Engineer: The target is a phytocyanin domain-containing protein from Trametes.

Target sequence: MRFSTTISALAFAAVALAQDVTIHVGSQNGTAGLFFDPPSVKASNGSVITFVFDGAPGNHTVAQSSFPKPCEPLANGFDSGYIFVPQGSSGPFPTFNLTIQNDAAPIWFYCAQSKPAPHCLAGMVG

Starting minibinder: QNNAGLSLRERVAMRLHRMAVRFKRRRYERGEDTEGMEPSPEEMREMREVLRRNGLPPSFLDELQ

Structure prediction before any mutation:
């Protein structure tokens, strides 16, 4: 295999393999709450982000937003819908997969749950 | 989750995003309709000050869209 490094410090390995990256939804360090954990990841084109809804209890979404209008859905953006996880759940947990198709721009996302109060305004964003 | 993979630009982008959320939260707390609202000129000045303090140009905000 010939690895080309002529694309300066911005270059990556010539063979770009899809990466699996996990973001926990509604859970941090074994504690249920209003979290995406980690809240930010780096992912190149072809990478698959797996959102694992392992906060128990939880009723969350992962939905695409935009930078200037956080906590609002981006037209034609991704949206998992509400995924309910009952208290006492031990797995396997529901997932939502996102394949990265344009790594030149940031992807903003949020939880759209507003009951009893908006999760996004409490900081459940990424 | 501070990690070695995040550049200054990425950290500032995250900070600005959380500022935008805070601006919307403030309106919500005042009972205002927040649907479709974007940062005000004053709020944009706050964001630009963060850029200035971190040595980033104002055009950096356009890259976050």
């Amino acid at each position: 295999m010939r690895f080309s490094t002529t694309i300066s410090a911005l270059a990556f390995a010539a063979v770009a393999l899809a990466q699996d990256v996990t973001i926990h939804v509604g859970s941090q360090n074994g504690t249920a709450g209003l979290f995406f954990d980690p809240p930010s990841v780096k992912a190149s084109n072809g990478s698959v982000i797996t959102f694992v809804f392992d906060g128990a209890p939880g009723n969350h979404t992962v939905a695409q937003s935009s930078f200037p209008k956080p906590c609002e859905p981006l037209a034609n953006g991704f949206d998992s819908g509400y995924i309910f996880v009952p208290q006492g759940s031990s797995g396997p947990f529901p997932t939502f997969n996102l394949t990265i198709q344009n790594d030149a721009a940031p992807i903003w996302f949020y939880c759209a749950q507003s009951k009893p109060a908006p999760h996004c305004l409490a900081g459940m964003v990424g | 989750q501070n990690n070695a993979g995040l550049s200054l630009r990425e950290r500032v982008a995250m900070r600005l995003h959380r500022m935008a959320v805070r601006f919307k939260r403030r309106r919500y707390e005042r009972g205002e309709d927040t649907e479709g609202m974007e940062p005000s000129p004053e709020e944009m000045r706050e964001m630009r000050e963060v850029l200035r303090r971190n040595g980033l140009p104002p055009s950096f905000l356009d890259e976050l869209q």

Analyst: Every structure and outcome here is a computed prediction, and none has been confirmed by experiment.

Engineer: In the first round, what's G36S/M37L likely to do to binding?

Analyst: Likely diminish it greatly, so the starting design stays the incumbent. Binder Ser36 keeps glycine's backbone hydrogen bond to target Glu72 and adds another, while Leu37 loses methionine's faint contact with the target. This loop may need glycine's flexibility, but the changes aren't separated.

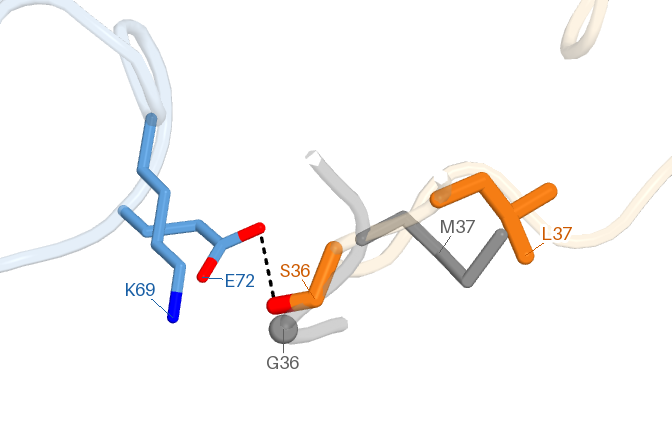
G36S/M37L near target Lys69 and Glu72, with old side chains gray, new ones orange and target residues blue. The close-ups each come from a single predicted structure, whose polar contacts are dashed; the text counts only contacts that most of the models share.

Engineer: Is M37L/E38A predicted to disrupt association with the target?

Analyst: Yes, predicted association is weaker. Glu38, in the binder's loop, rests against target Pro68 and Lys69, and the short alanine holds neither. Binder Lys24 also loses its salt bridge to target Glu72. Either change could contribute.

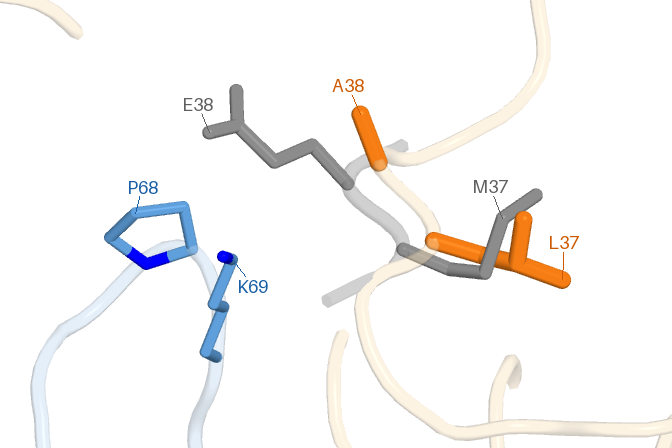
M37L/E38A beside target Pro68 and Lys69.

Engineer: Does Y28L/L64W hurt predicted binding?

Analyst: Yes, it is predicted to hurt badly. Binder Tyr28 spans target Pro118 and Leu121, whereas leucine reaches only Leu121. In the binder's third helix, Leu64 lies against target Phe67 and Trp108 and makes a backbone hydrogen bond to the latter. Tryptophan trades all that for target Pro68, perhaps because it is too bulky for the same spot.

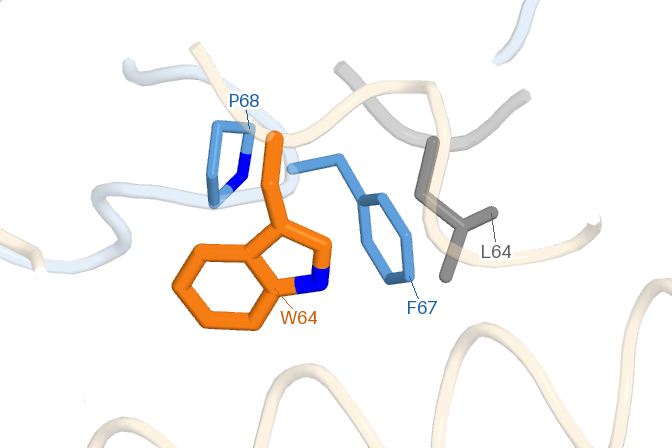
L64W near target Phe67 and Pro68, with the old binder laid onto the new pose.

Engineer: Is it true that Q1V/V21L would leave modelled binding unaffected?

Analyst: No, modelled binding drops. At the binder's tip, Val1 loses glutamine's contact with target Pro38. In its first helix, Val21 meets target Pro70 and Cys71; leucine gives up Cys71 and adds Cys120, Leu121 and Val125. Touching more of the target doesn't guarantee a better fit.

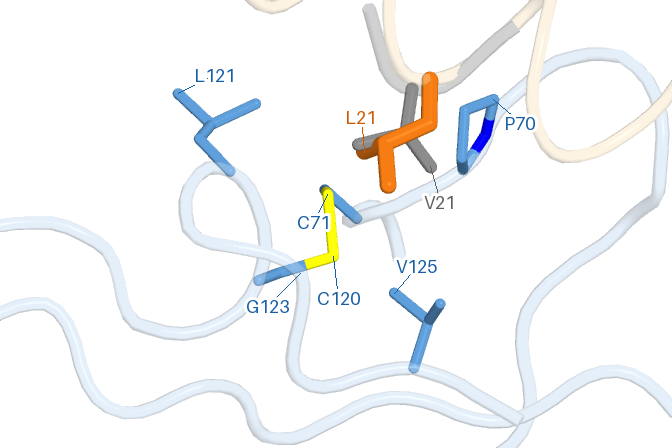
V21L among target Pro70, Cys71, Cys120, Leu121 and Val125.

Engineer: Is the E38P version predicted to be a better binder than the incumbent?

Analyst: No, it's computed to be poorer. Proline loses the glutamate's contacts with target Pro68 and Lys69, and the neighbouring binder Pro39 leaves Pro68 too. Since this change comes alone, it suggests that Glu38 helps hold the binder's loop against the target.

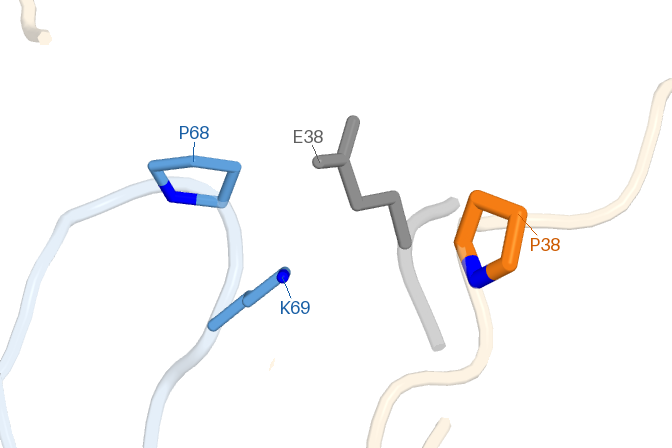
E38P beside target Pro68 and Lys69.

Engineer: Is K24L expected to be affinity-enhancing or affinity-reducing?

Analyst: Expected to be neither, so the incumbent stays. Lys24, in the binder's first helix, forms a salt bridge with target Glu72 and touches Leu121. Leucine instead settles against target Pro70 and Cys71. The new nonpolar contact may roughly repay the lost charge pairing.

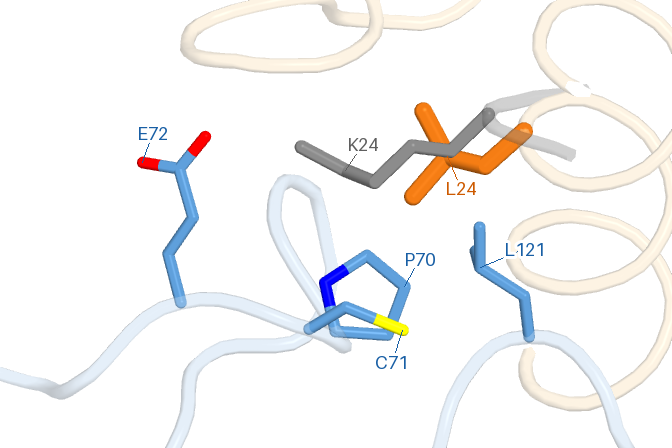
K24L with target Pro70, Cys71, Glu72 and Leu121.

Engineer: What's E10Q/L64Y likely to do to binding?

Analyst: Likely diminish it. Neutral glutamine can't keep binder Glu10's salt bridge to target Lys42 and only grazes that residue. Binder Tyr64 still meets target Phe67 but loses both the packing and the backbone hydrogen bond with Trp108. Either loss could explain the decline.

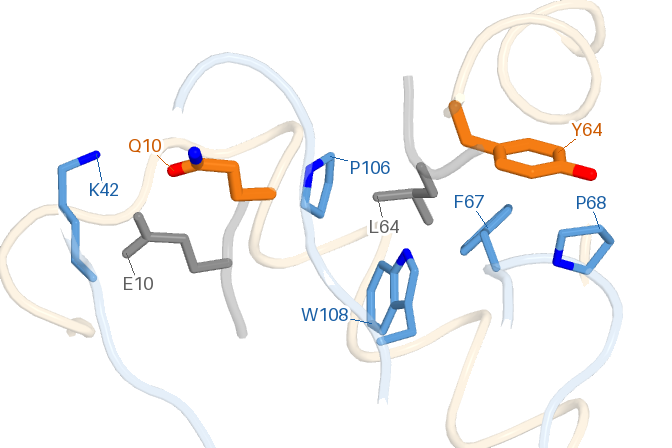
E10Q/L64Y with target Lys42, Phe67 and Trp108.

Engineer: Is R18M/Y28L predicted to disrupt association?

Analyst: No, predicted association is about the same, and neither change is kept. Binder Arg18 only skims the target, while Met18 sits against target Gly123. Binder Leu28 again misses target Pro118. That hints that L64W was the costlier half of Y28L/L64W, although methionine could be compensating here.

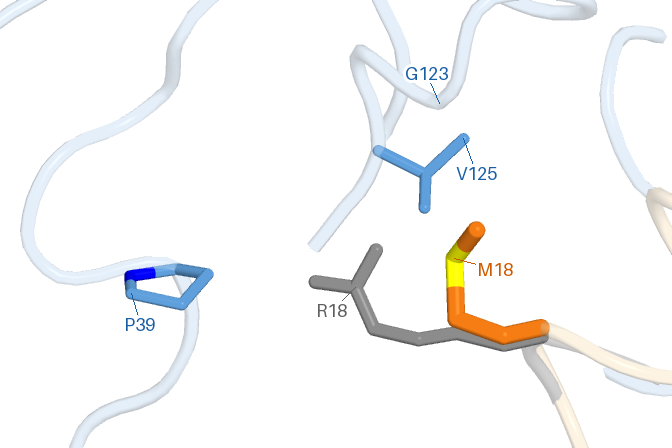
R18M near target Pro39, Gly123 and Val125.

Engineer: Does R25K/E35G hurt modelled binding?

Analyst: Yes, modelled binding suffers. Binder Arg25 hydrogen-bonds to the backbone of target Leu121. Lysine keeps the charge and the packing but not that bond, plausibly because it lacks arginine's reach and geometry. Binder position 35 only brushes target Glu72 either way, though glycine might loosen the loop.

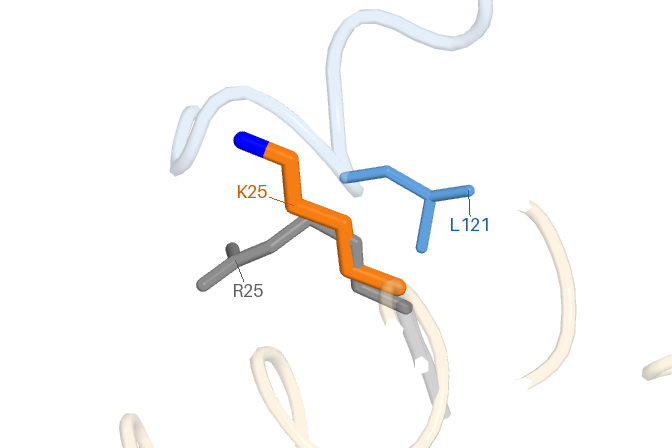
R25K beside target Leu121.

Engineer: Is it true that L16E/E38Y would leave predicted binding unaffected?

Analyst: No, predicted binding falls steeply. In the incumbent, Leu16 covers target Phe67, and Glu38 meets target Pro68 and Lys69. The variant can't be placed reliably on the target, so its contacts are unknown. A charge beside a hydrophobic ring may be costly, but that is an inference from chemistry alone.

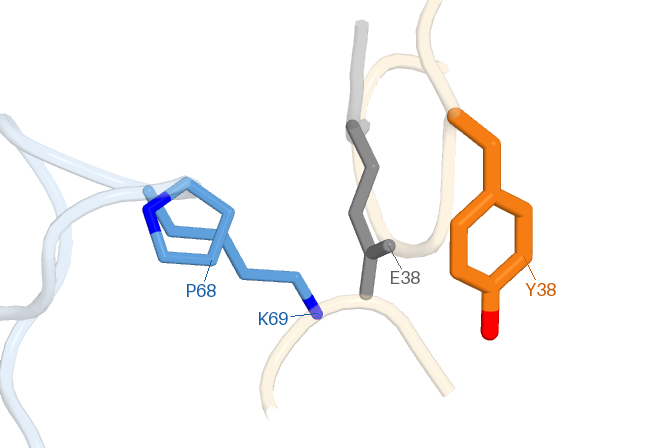
E38Y with target Pro68 and Lys69.

Engineer: Is the Q1N/R18H version expected to bind better than the incumbent?

Analyst: No, they're predicted to be on par, and the incumbent stays. Binder Asn1 loses the contact with target Pro38, which suggests that contact matters little. Binder His18, like the arginine before it, makes only glancing contact with target Gly123 and Val125.

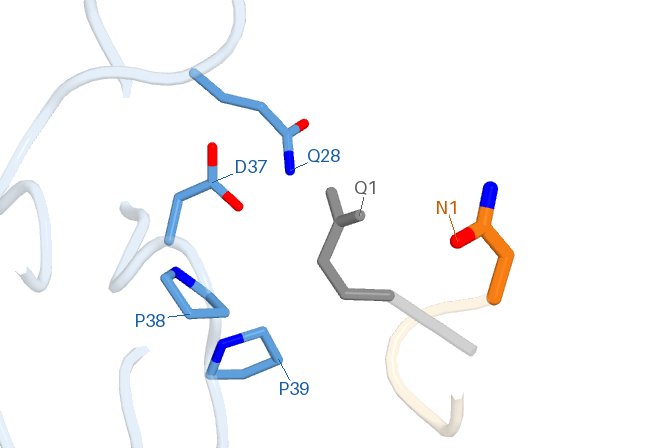
Q1N with target Gln28, Asp37, Pro38 and Pro39.

Engineer: Is E38K expected to enhance or reduce affinity?

Analyst: Expected to reduce it. Binder Lys38 holds neither target Pro68 nor Lys69. Repulsion from Lys69 may contribute, but alanine and proline lose the same contacts without a positive charge, so the simpler inference is that glutamate itself suits this spot.

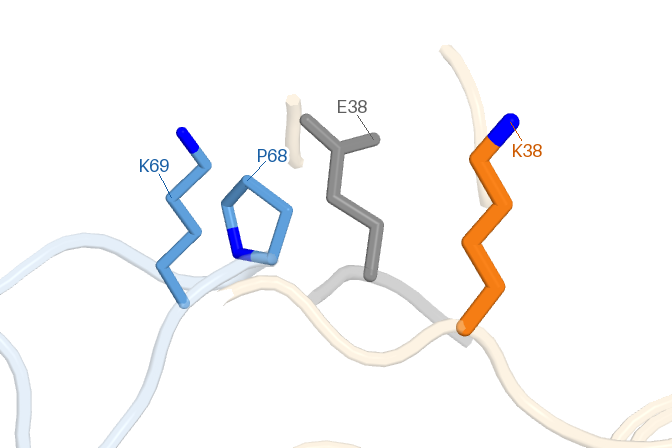
E38K near target Pro68 and Lys69.

Engineer: What's H17F/K24L likely to do to binding?

Analyst: Likely enhance it, and this becomes the incumbent. Binder His17, in the first helix, touches target Phe67, Trp108 and Val125. Phenylalanine keeps those and adds Pro70 and Gly126, and its nonpolar ring plausibly suits this hydrophobic patch better. Binder Leu24 again meets target Pro70 and Cys71, while binder Arg18 gains hydrogen bonds to the backbone of target Gly123 and Val125. Since K24L alone is neutral, the gain points to H17F, by itself or in concert with the leucine.

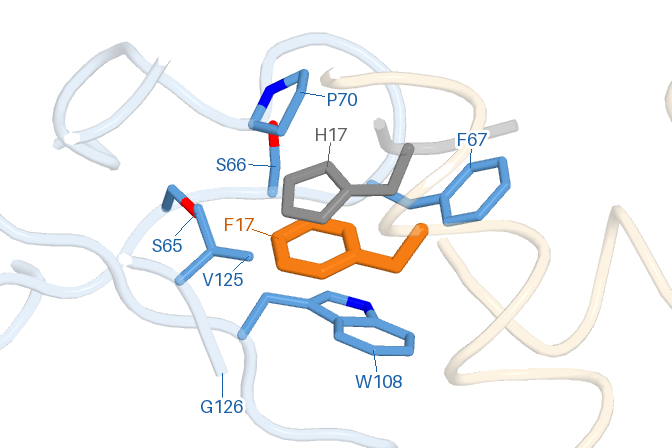
H17F among target Phe67, Pro70, Trp108, Val125 and Gly126.

Engineer: Is L24Y predicted to disrupt the new incumbent's association with the target?

Analyst: Yes, predicted association weakens, so leucine stays. Tyrosine keeps target Pro70, gives up Cys71, reaches Lys69 and hydrogen-bonds to Glu72. Meanwhile binder Arg18 loses its bond to the backbone of target Val125. The larger ring may nudge the helix out of its better position.

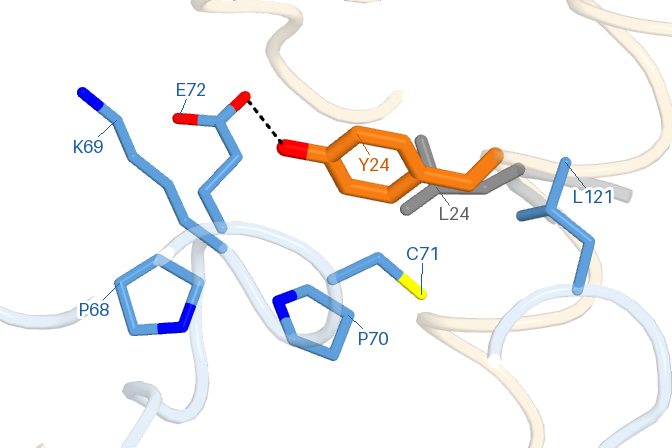
L24Y with target Lys69, Pro70, Cys71 and Glu72.

Engineer: Does D33S/T34V hurt computed binding?

Analyst: No, it's computed to help, and both changes join the incumbent. In the binder's loop, position 33 has no lasting target contact and position 34 only grazes target Glu72, before and after. Binder Glu38 gains a salt bridge with target Lys69, so the loop may sit more favorably, but the changed residues' own contacts don't explain the gain.

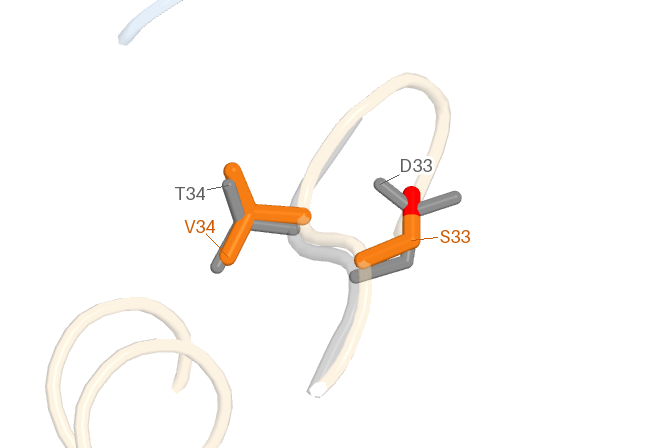
D33S/T34V, with no target residue close enough to be drawn.

Engineer: Is it true that Y28F/E35L would leave modelled binding unaffected?

Analyst: No, modelled binding drops. Binder Phe28 keeps tyrosine's contacts with target Pro118 and Leu121, and binder Leu35 leans on target Glu72, which glutamate hardly reached. However, binder Glu38 loses its packing against target Pro68 and Lys69, and binder Ala20 leaves target Pro70. A shifted loop or the missing hydroxyl could be responsible.

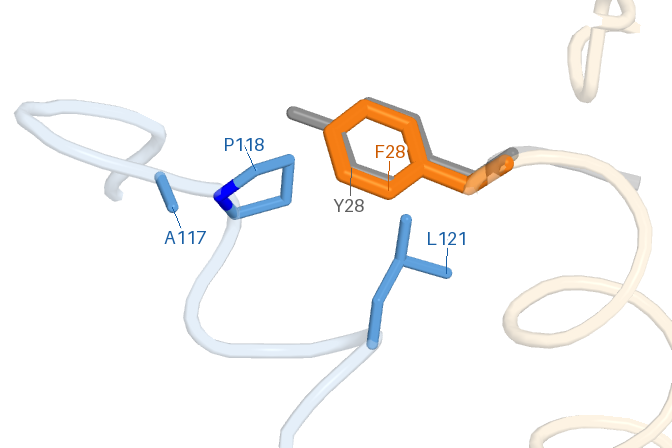
Y28F beside target Ala117, Pro118 and Leu121.

Engineer: Is the N3L version predicted to be a better binder than the incumbent?

Analyst: No, the predictions put them level, so it isn't kept. Position 3 lies in the binder's opening loop, where neither asparagine nor leucine engages the target consistently. The added hydrophobic surface apparently finds no partner.

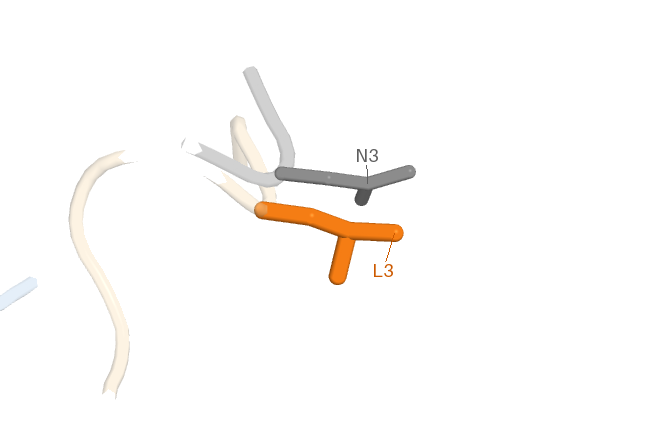
N3L, with no target residue near enough to be shown.

Engineer: Is L16E/L24E expected to be affinity-enhancing or affinity-reducing?

Analyst: Expected to be strongly reducing. Binder Glu16 still lies against target Phe67, putting a charge where leucine offered a nonpolar surface. Binder Glu24 keeps target Pro70, loses Cys71 and sits near the similarly negative Glu72. Both placements look unfavorable, and their costs can't be separated.

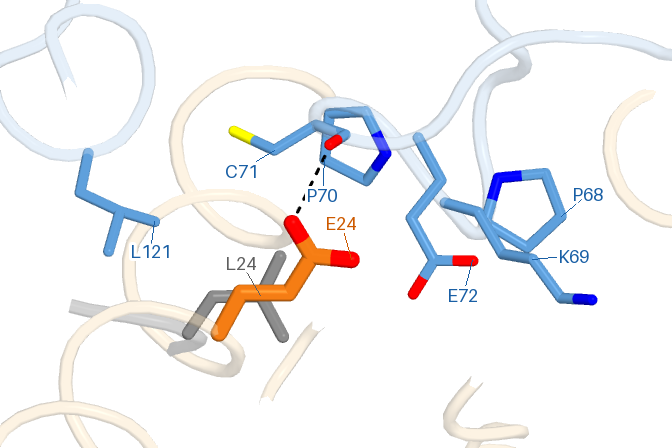
L24E with target Pro70, Cys71 and Glu72.

Engineer: What's A20V likely to do to binding?

Analyst: Likely enhance it, and the change is kept. Ala20, in the binder's first helix, touches only target Pro70, while valine reaches Phe67 as well. Its extra methyl groups probably fill space along that hydrophobic surface. Binder Met14 also shifts from target Ser40 to Pro39.

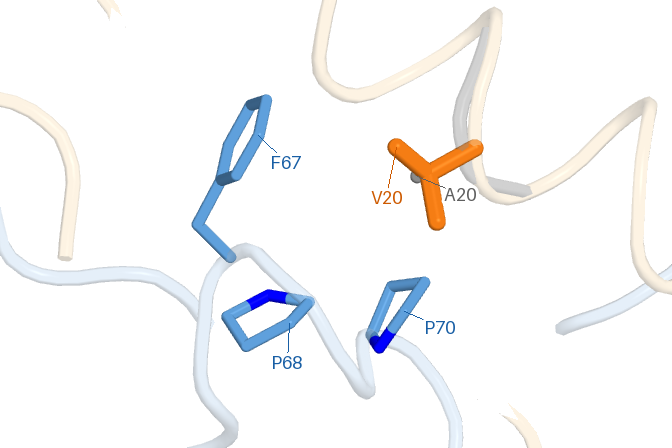
A20V beside target Phe67, Pro68 and Pro70.

Engineer: Which design comes out best overall?

Analyst: The one carrying H17F/A20V/K24L/D33S/T34V. It is predicted to bind far better than the starting design, and its interface is modelled with confidence.

Final sequence: QNNAGLSLRERVAMRLFRMVVRFLRRRYERGESVEGMEPSPEEMREMREVLRRNGLPPSFLDELQ

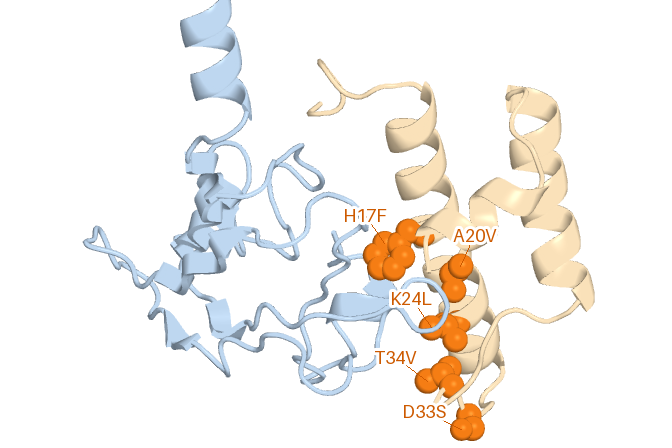
The whole final complex, with the target pale blue, the binder pale orange and the side chains that differ from the start as orange spheres.

Engineer: What does this target want from a binder?

Analyst: The predictions favor a nonpolar helical face over target Phe67, Pro70, Trp108 and Val125. On the binder, that means an aromatic Phe17, compact valines at 20 and 21, and leucines at 16 and 24. From the other helices, binder Met47, Leu61 and Leu64 also gather around target Phe67, with Leu64 reaching target Trp108.

Around that centre, they favor specific polar partners. Binder Glu10 and Glu38 pair with target Lys42 and Lys69 respectively, and Glu38 has the clearest support because single changes test it. Binder Arg18 bonds to the target's backbone at Gly123 and Val125, and binder Arg25 does so at Leu121, though position 18 tolerates replacement before its bonds form. In the binder's loop, the favored design keeps Gly36 and Met37 and takes Ser33 and Val34 together, apparently for an indirect benefit.

The predictions argue against replacing binder Glu38 or putting tyrosine at 24. With less certainty, because the changes come in pairs, they also disfavor acidic residues at 16 and 24, large aromatics at 64 and M37L. A new contact is best judged alongside whatever it displaces elsewhere in the interface.